Q: The target is a bacterial phage tail assembly chaperone (protein E, or 41 or 14): MAYQIEVKQIKPFPVAEFEVTVSGKTQTTHIVSLEESYFKKLTEGRITAEKLVYLSFEFLLDREPNTSILKRFNLREINHYFPEYENEIVTMF

The starting binder is an antibody Fv: VH: EVQLVESGGGVVQPGGSLRLSCAASGFSFRSAILSWIRQAPGKGLEWVSGIKRGSGKTYYRDSVKGRFTISRDNSRKTLYLQMNSLRAEDTAVYYCARDLILSGDVPTLLYWGQGTTVTVSS VL: DIVMTQTPLSLPVTPGEPASISCRSNQDLEDSDGDNRLEWYLQKPGQSPRLLIYKASDRASGVPDRFSGSGAGTDFTLRISRVEAEDVGVYYCMQSLEYPLTFGQGTKVDIK

A model of the two together, with the target as the first chain:
Amino acid sequence: MAYQIEVKQIKPFPVAEFEVTVSGKTQTTHIVSLEESYFKKLTEGRITAEKLVYLSFEFLLDREPNTSILKRFNLREINHYFPEYENEIVTMF
Amino acid sequence: EVQLVESGGGVVQPGGSLRLSCAASGFSFRSAILSWIRQAPGKGLEWVSGIKRGSGKTYYRDSVKGRFTISRDNSRKTLYLQMNSLRAEDTAVYYCARDLILSGDVPTLLYWGQGTTVTVSS
Amino acid sequence: DIVMTQTPLSLPVTPGEPASISCRSNQDLEDSDGDNRLEWYLQKPGQSPRLLIYKASDRASGVPDRFSGSGAGTDFTLRISRVEAEDVGVYYCMQSLEYPLTFGQGTKVDIK
Repeated sequence: MAYQIEVKQIKPFPVAEFEVTVSGKTQTTHIVSLEESYFKKLTEGRITAEKLVYLSFEFLLDREPNTSILKRFNLREINHYFPEYENEIVTMF
Repeated sequence: EVQLVESGGGVVQPGGSLRLSCAASGFSFRSAILSWIRQAPGKGLEWVSGIKRGSGKTYYRDSVKGRFTISRDNSRKTLYLQMNSLRAEDTAVYYCARDLILSGDVPTLLYWGQGTTVTVSS
Repeated sequence: DIVMTQTPLSLPVTPGEPASISCRSNQDLEDSDGDNRLEWYLQKPGQSPRLLIYKASDRASGVPDRFSGSGAGTDFTLRISRVEAEDVGVYYCMQSLEYPLTFGQGTKVDIK
């Protein structure tokens, strides 16, 4: 299923927050928190925080419908649920 | 679309056995936390058993420990409940359910199947 | 085991009016992240349960905004601001703090 993903930063670092709107069969909105230390560890400066959050939703939506994704979560939780996330996401930069 | 479809219910005598199956589609089965919940006729909901993601740890309500075994086959995307030494009190509709992703290690039950009926009577 | 107690067990309602259901636990349901691990489910007649509210106050996708959850610790409330005929069924609270997962007894909501 094809999705449209919009990412908007709503709170700055050191714990940034992003409003993510996913449009598909139904529309959902999610609030994603991202710690600066995790952002830097994962990206090493290669992409923006907004791009990381965008790619992370592509990763999730390849695996789950948007209606199964938690309304509010910390980006670091993705690797707990999908242990391949950190290895795969870095290939998408 | 997410689907969970239970099967394997039926009528058995006390002391008998049944194996329930829950066929799943539309999500990453391996990463899901899966549960069995039952509802006796005219009664409320009762959690029976759960299994964590992957080949994960299993949990049981006390009244079924040693009699019921939950398992998952990730390649077939199927959850099982092997029920042995069945008693009249096990008579219920049995639902499978899966978690809301990212909700935590103890699940919030987002998707439910339609249920399969187990009747234990002599 | 965490014991969940719902009141009332039967709730006759008139469409268009508000309704409230109480759920009380014998243990604090706040987890280490500060989230209250309390869910509300609706089971309509002849159907499987449907998740309405999780973490005490967050609506699941597709749940109308007339449903709201509140409370913390051991004391929680589900509120329907304007009951509709389609809201008939049995409402259950459940804790998701620890295994075994445990439900309240259910509250049957029915048209008066």

Where do they meet?

A: Mostly along the target's stretch from Arg63 to Phe82. Binder residues are marked HC or LC for heavy or light chain, numbered sequentially along each. In CDR-H3, HC Arg98 forms a salt bridge with target Glu64, HC Ile101 pairs backbones with target Ser68, and HC Leu102 nestles among target Leu70, Phe73, Glu77 and Tyr81. All structures and outcomes here are predicted rather than measured, so real binding may differ.

Q: With that design as the template, what does the first trial, HC D99K, do?

A: Computed binding goes down, so the template stands. This CDR-H3 aspartate only grazes target Tyr81, yet with lysine the antibody cannot be placed reliably. Reversing the charge may disturb the loop's shape.

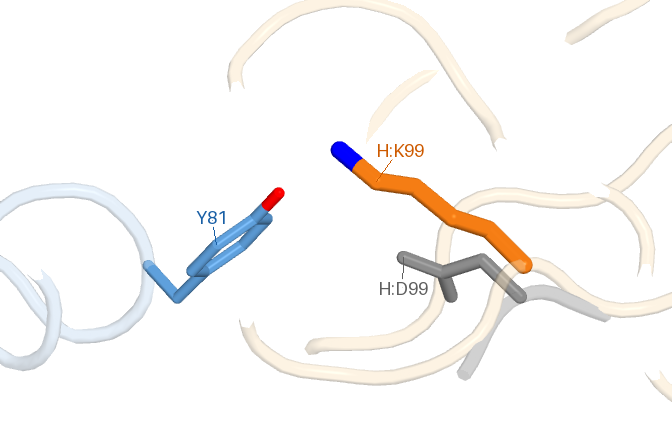
HC D99K beside target Tyr81, with the old side chain gray, the new one orange and the target blue. The close-ups each come from a single predicted structure, whose polar contacts are dashed; the discussion ignores those that don't recur across predictions.

Q: What about HC S103E with G104K?

A: The modelled interface deteriorates. Both original CDR-H3 residues hydrogen-bond to target Tyr81 through their backbones, whereas the variant has no dependable binding mode. Either substitution could be responsible, and neither is kept.

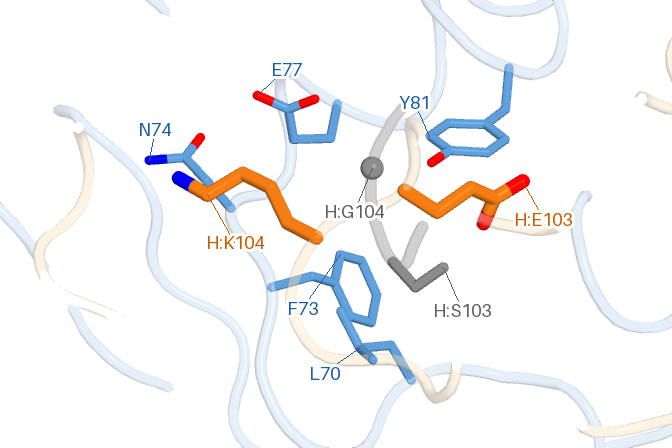
HC S103E and G104K, overlaid on the template's pose, near target Leu70, Glu77 and Tyr81.

Q: And HC F27I with L100I?

A: Computed binding goes up, making this the template. In CDR-H1, HC position 27 brushes target Arg63 and Glu64 with either side chain. HC Ile100 keeps leucine's contact with target Leu70 but leaves Ser68, while HC Ile101 gains target Phe82 and HC Leu102 gains target Ile78. The beta-branched isoleucine may seat CDR-H3 better, though the credit belongs to the pair.

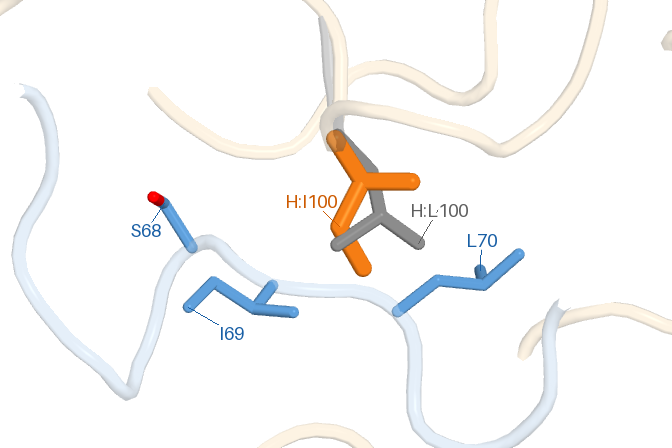
HC L100I with target Ser68, Ile69 and Leu70.

Q: How do HC I27H, R98H and L102Y fare together?

A: The modelled interface deteriorates sharply, and the template stays. No trustworthy arrangement emerges. HC Ile27 has little contact to lose, but a short, mostly neutral histidine is unlikely to preserve HC Arg98's salt bridge with target Glu64. Tyrosine may also be too large and polar for HC Leu102's pocket.

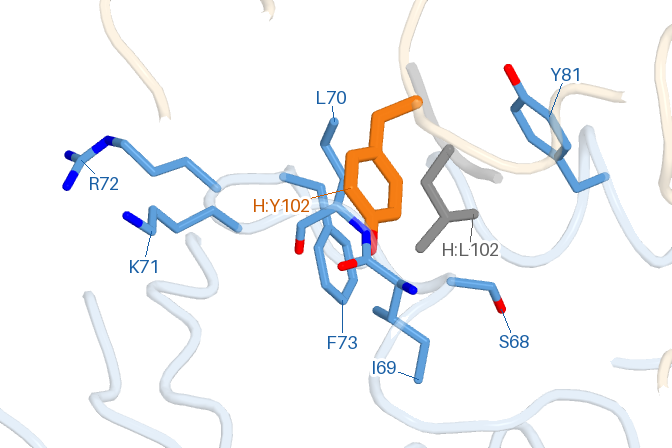
HC L102Y, overlaid on the template's pose, with target Leu70, Phe73 and Tyr81.

Q: What happens with HC L110Y alone?

A: Computed binding goes down. The CDR-H3 leucine rests against target Ser68; tyrosine keeps that contact and adds a hydrogen bond to the backbone of target Thr67. These contacts don't explain the decline, and leucine is retained.

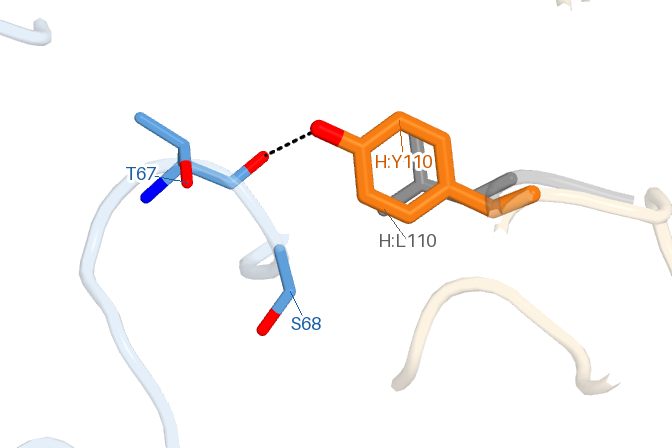
HC L110Y beside target Thr67 and Ser68.

Q: What of HC S103G with LC S61R?

A: Computed binding goes down steeply, so both are dropped. In the template, HC Ser103 touches target Leu70 and bonds to Tyr81, while LC Ser61 in CDR-L2 lies against target Thr67. The variant's placement is uncertain. Glycine might loosen CDR-H3, or arginine might crowd a spot suited to serine.

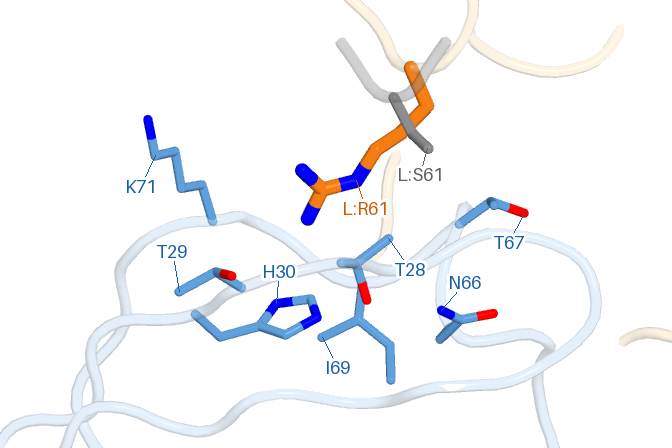
LC S61R near target Thr28, Thr67 and Lys71.

Q: And the trial pairing HC R30K with G104K?

A: The modelled interface improves, and both join the template. HC position 30 in CDR-H1 has no lasting target contact either way, and HC Lys104 gives up glycine's backbone bond to target Tyr81. However, that tyrosine gains a hydrogen bond from HC Arg98 and packing from HC Asp99, and HC Ser28 settles against target Glu64. The benefit seems indirect. HC G104K is evidently tolerable here, so its earlier setback may reflect HC S103E or the older template.

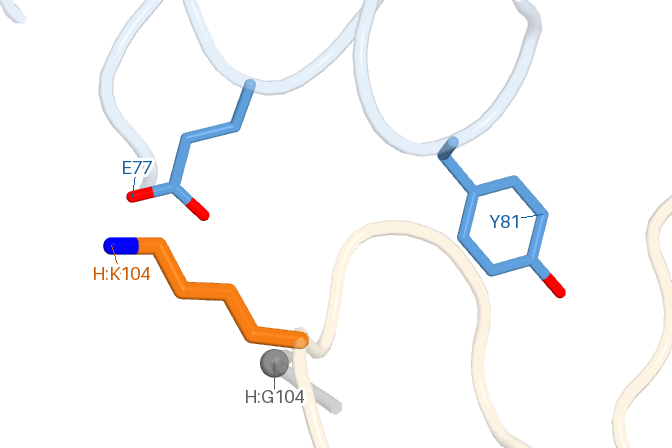
HC G104K with target Glu77 and Tyr81.

Q: What follows from HC G56D, S103Q and Y111F?

A: Computed binding goes up, and all three carry forward. HC Gln103 packs against target Leu70, which serine by now only skims. HC Phe111 loses tyrosine's hydrogen bond to target Ser68 but still leans on it, suggesting the hydroxyl is dispensable. HC Ile101 stops packing against that serine, and HC position 56 in CDR-H2 stays clear of the target. The firmer Leu70 contact may help, but no substitution is isolated.

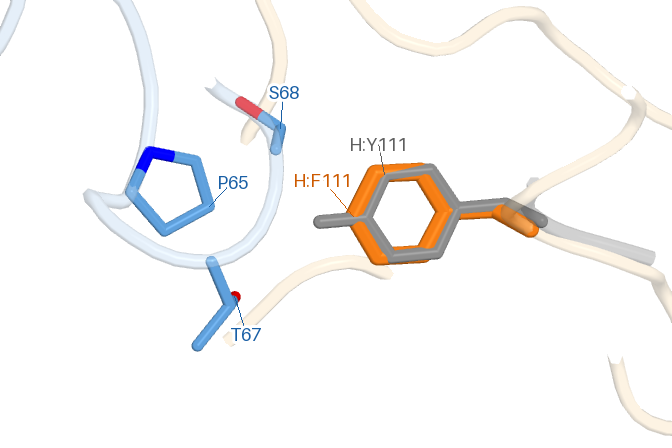
HC Y111F beside target Pro65, Thr67 and Ser68.

Q: How about HC S28Y with L102F?

A: The modelled interface deteriorates, leaving the template unchanged. HC Phe102 keeps leucine's partners and adds target Ile69, Glu77 and Phe82. HC Tyr28 gains a hydrogen bond to target Glu84 but loses serine's backbone pairing with target Arg63, and HC Ser31 comes off target Phe82. The larger rings may displace their neighbours, so touching more need not mean fitting better.

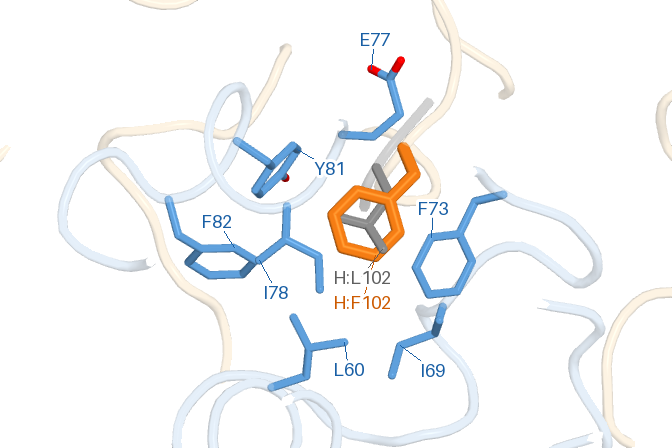
HC L102F among target Leu60, Phe73, Ile78, Tyr81 and Phe82.

Q: What does HC A32S do?

A: It improves the modelled interface and enters the template. Alanine and serine both make only glancing contact with target Tyr81 from CDR-H1, and HC Arg98 loses its hydrogen bond to that tyrosine. The gain belongs to this substitution, but the contacts offer no clear reason.

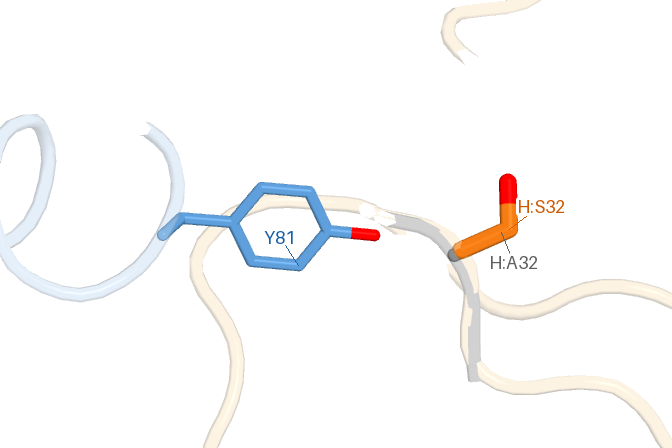
HC A32S near target Tyr81.

Q: And HC I101L with LC Y54F?

A: Computed binding goes far down, and neither is adopted. HC Ile101 fits against target Glu64, Ile69, Tyr81 and Phe82 while pairing backbones with Ser68. Framework residue LC Tyr54 touches target Leu70 and hydrogen-bonds to the Lys71 backbone. The variant finds no convincing pose, perhaps because of altered branching, the missing hydroxyl, or both.

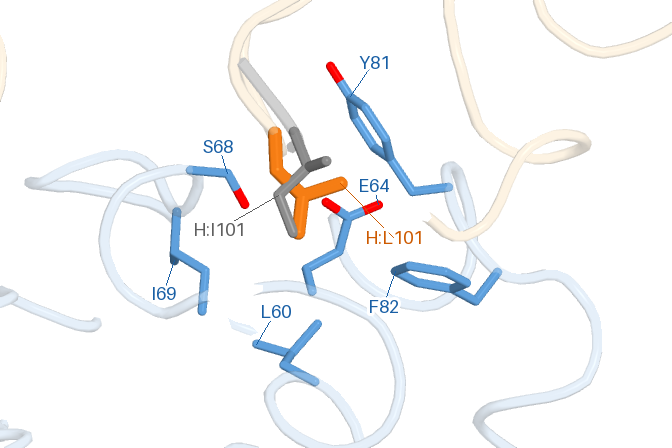
HC I101L among target Glu64, Ser68, Ile69, Tyr81 and Phe82.

Q: What about HC K52E?

A: The modelled interface deteriorates greatly, so lysine stays. Neither side chain holds a target contact from this CDR-H2 position. HC Ser28 even gains a hydrogen bond to target Glu64, and HC Ile100 reaches target Ile69, so contacts don't account for the loss. The charge reversal could affect loop support or longer-range electrostatics.

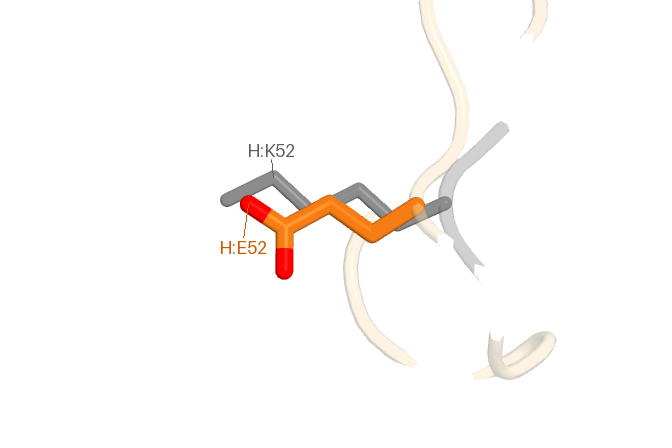
HC K52E, with no target residue close enough to draw.

Q: What comes of HC S28N with LC D58N and R59T?

A: The modelled interface deteriorates, and none of them is kept. HC Asn28 retains the backbone hydrogen bond to target Glu64 and the contact with Phe82, but no longer rests against Glu64. In CDR-L2, LC Asp58 lies against target Lys71, whereas asparagine loses that contact; LC Thr59 adds a backbone hydrogen bond to the same lysine, where arginine has no lasting partner. Removing a negative charge beside that lysine may cost more than the new bond returns, though the three effects can't be separated.

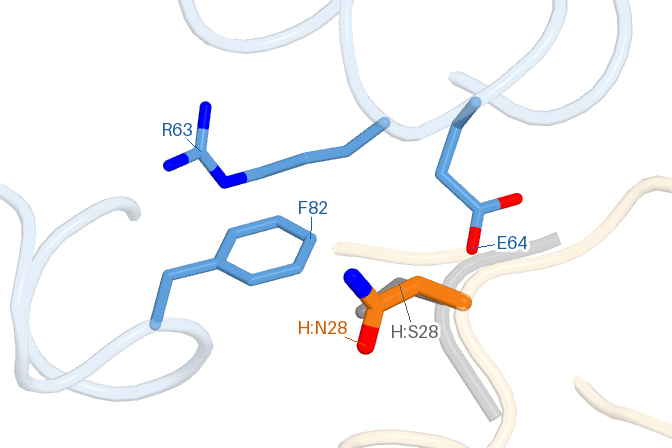
HC S28N with target Arg63, Glu64 and Phe82.

Q: And HC K52E combined with V106A?

A: Computed binding goes down relative to the template, which stands. Neither position steadily engages the target before or after. HC Lys104 gains a salt bridge with target Glu77, while HC Leu102 loses target Leu70. The decline is smaller than with HC K52E alone, so the CDR-H3 alanine may partly compensate.

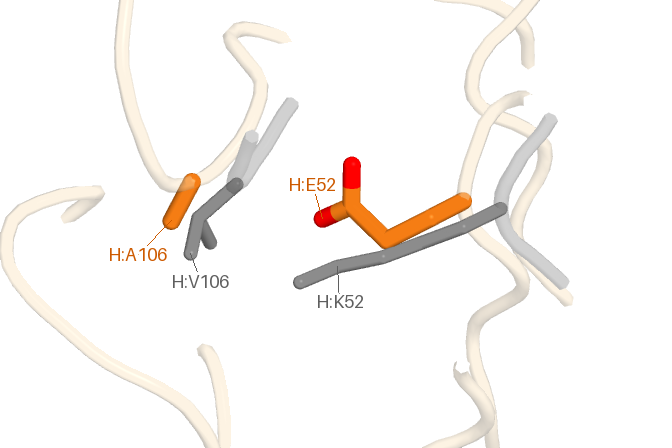
HC K52E and V106A, with no target residue near enough to show.

Q: How does HC R53I with L102H turn out?

A: The modelled interface deteriorates severely, and both are discarded. In the template, HC Arg53 in CDR-H2 leans on target Tyr81, and HC Leu102 fills a pocket of target Leu60, Leu70, Phe73, Ile78 and Tyr81. The variant cannot be positioned with any certainty. Polar histidine probably suits that hydrophobic pocket poorly, and isoleucine may lack arginine's reach.

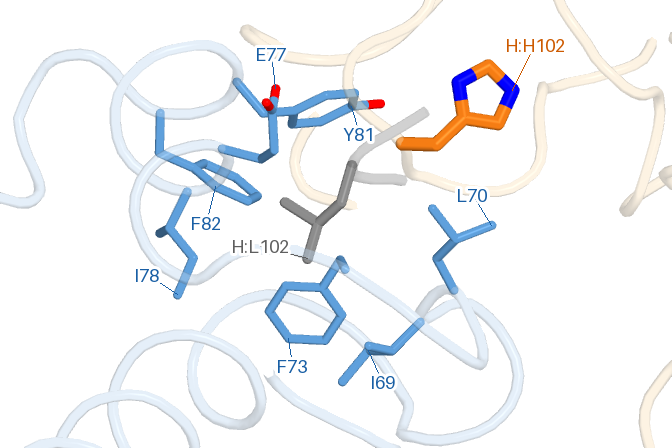
HC L102H, overlaid on the template's pose, among target Leu70, Phe73, Ile78 and Tyr81.

Q: And HC I27K with Q103V?

A: Computed binding goes down, so the template holds. HC Ile27 by now sits against target Glu64; lysine instead touches target Arg63 and forms a salt bridge with Asp62. HC Val103 only skims target Leu70, where glutamine packs. HC Ser28 trades its backbone hydrogen bond to target Glu64 for a side-chain one, and HC Ile100 gains target Ser68 and Ile69, but HC Val2 leaves target Pro65 and HC Ser31 loses its backbone bond to target Tyr81. The new salt bridge may draw CDR-H1 out of place, or valine may be too short.

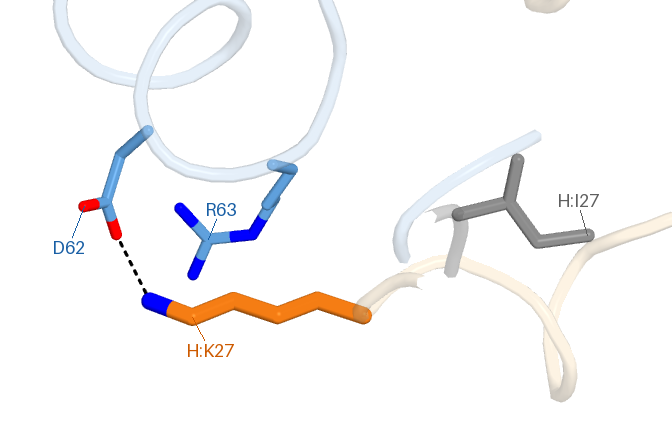
HC I27K with target Asp62 and Arg63, the template overlaid on the variant's pose.

Q: Which design is best overall?

A: The one carrying HC F27I, R30K, A32S, G56D, L100I, S103Q, G104K and Y111F, with the light chain unchanged. Its computed binding is far above the starting design's, and its interface is predicted with confidence. Its sequence is: VH: EVQLVESGGGVVQPGGSLRLSCAASGISFKSSILSWIRQAPGKGLEWVSGIKRGSDKTYYRDSVKGRFTISRDNSRKTLYLQMNSLRAEDTAVYYCARDIILQKDVPTLLFWGQGTTVTVSS VL: DIVMTQTPLSLPVTPGEPASISCRSNQDLEDSDGDNRLEWYLQKPGQSPRLLIYKASDRASGVPDRFSGSGAGTDFTLRISRVEAEDVGVYYCMQSLEYPLTFGQGTKVDIK

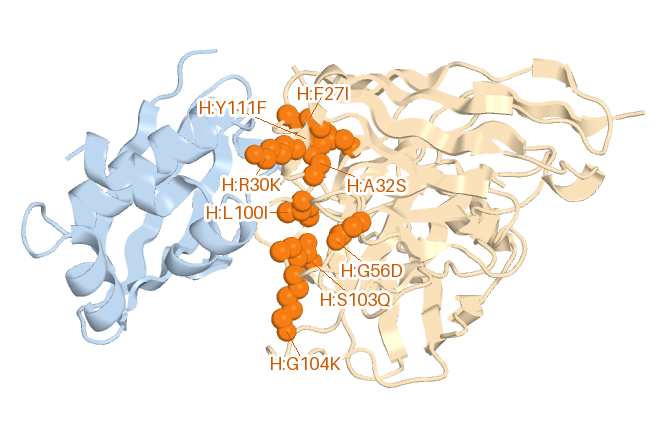
The whole final complex, with the target pale blue, the binder pale orange and the side chains that differ from the start as orange spheres.

Q: What does this target want from a binder?

A: The predictions favor an aliphatic core in CDR-H3: HC Ile100 on target Leu70, HC Ile101 against target Ile69, Tyr81 and Phe82 with its backbone paired to Ser68, and HC Leu102 in the hydrophobic pocket. Around it, they favor HC Arg98 for the salt bridge with target Glu64, small serines at HC positions 28, 31 and 32, HC Gln103 on target Leu70, and HC Leu110 and Phe111 over target Ser68. On the light chain, they favor keeping LC Tyr54 and Asp58 by target Lys71 and a small LC Ser61 by target Thr67.

Single substitutions argue against charge reversals at HC Lys52 and Asp99, and against tyrosine at HC position 110. Rings at HC position 102 and polar side chains at HC position 27 also look best avoided, though these only appear alongside other substitutions. Overall, the predictions favor preserving the fit of the core over adding hydrogen bonds or salt bridges at its rim.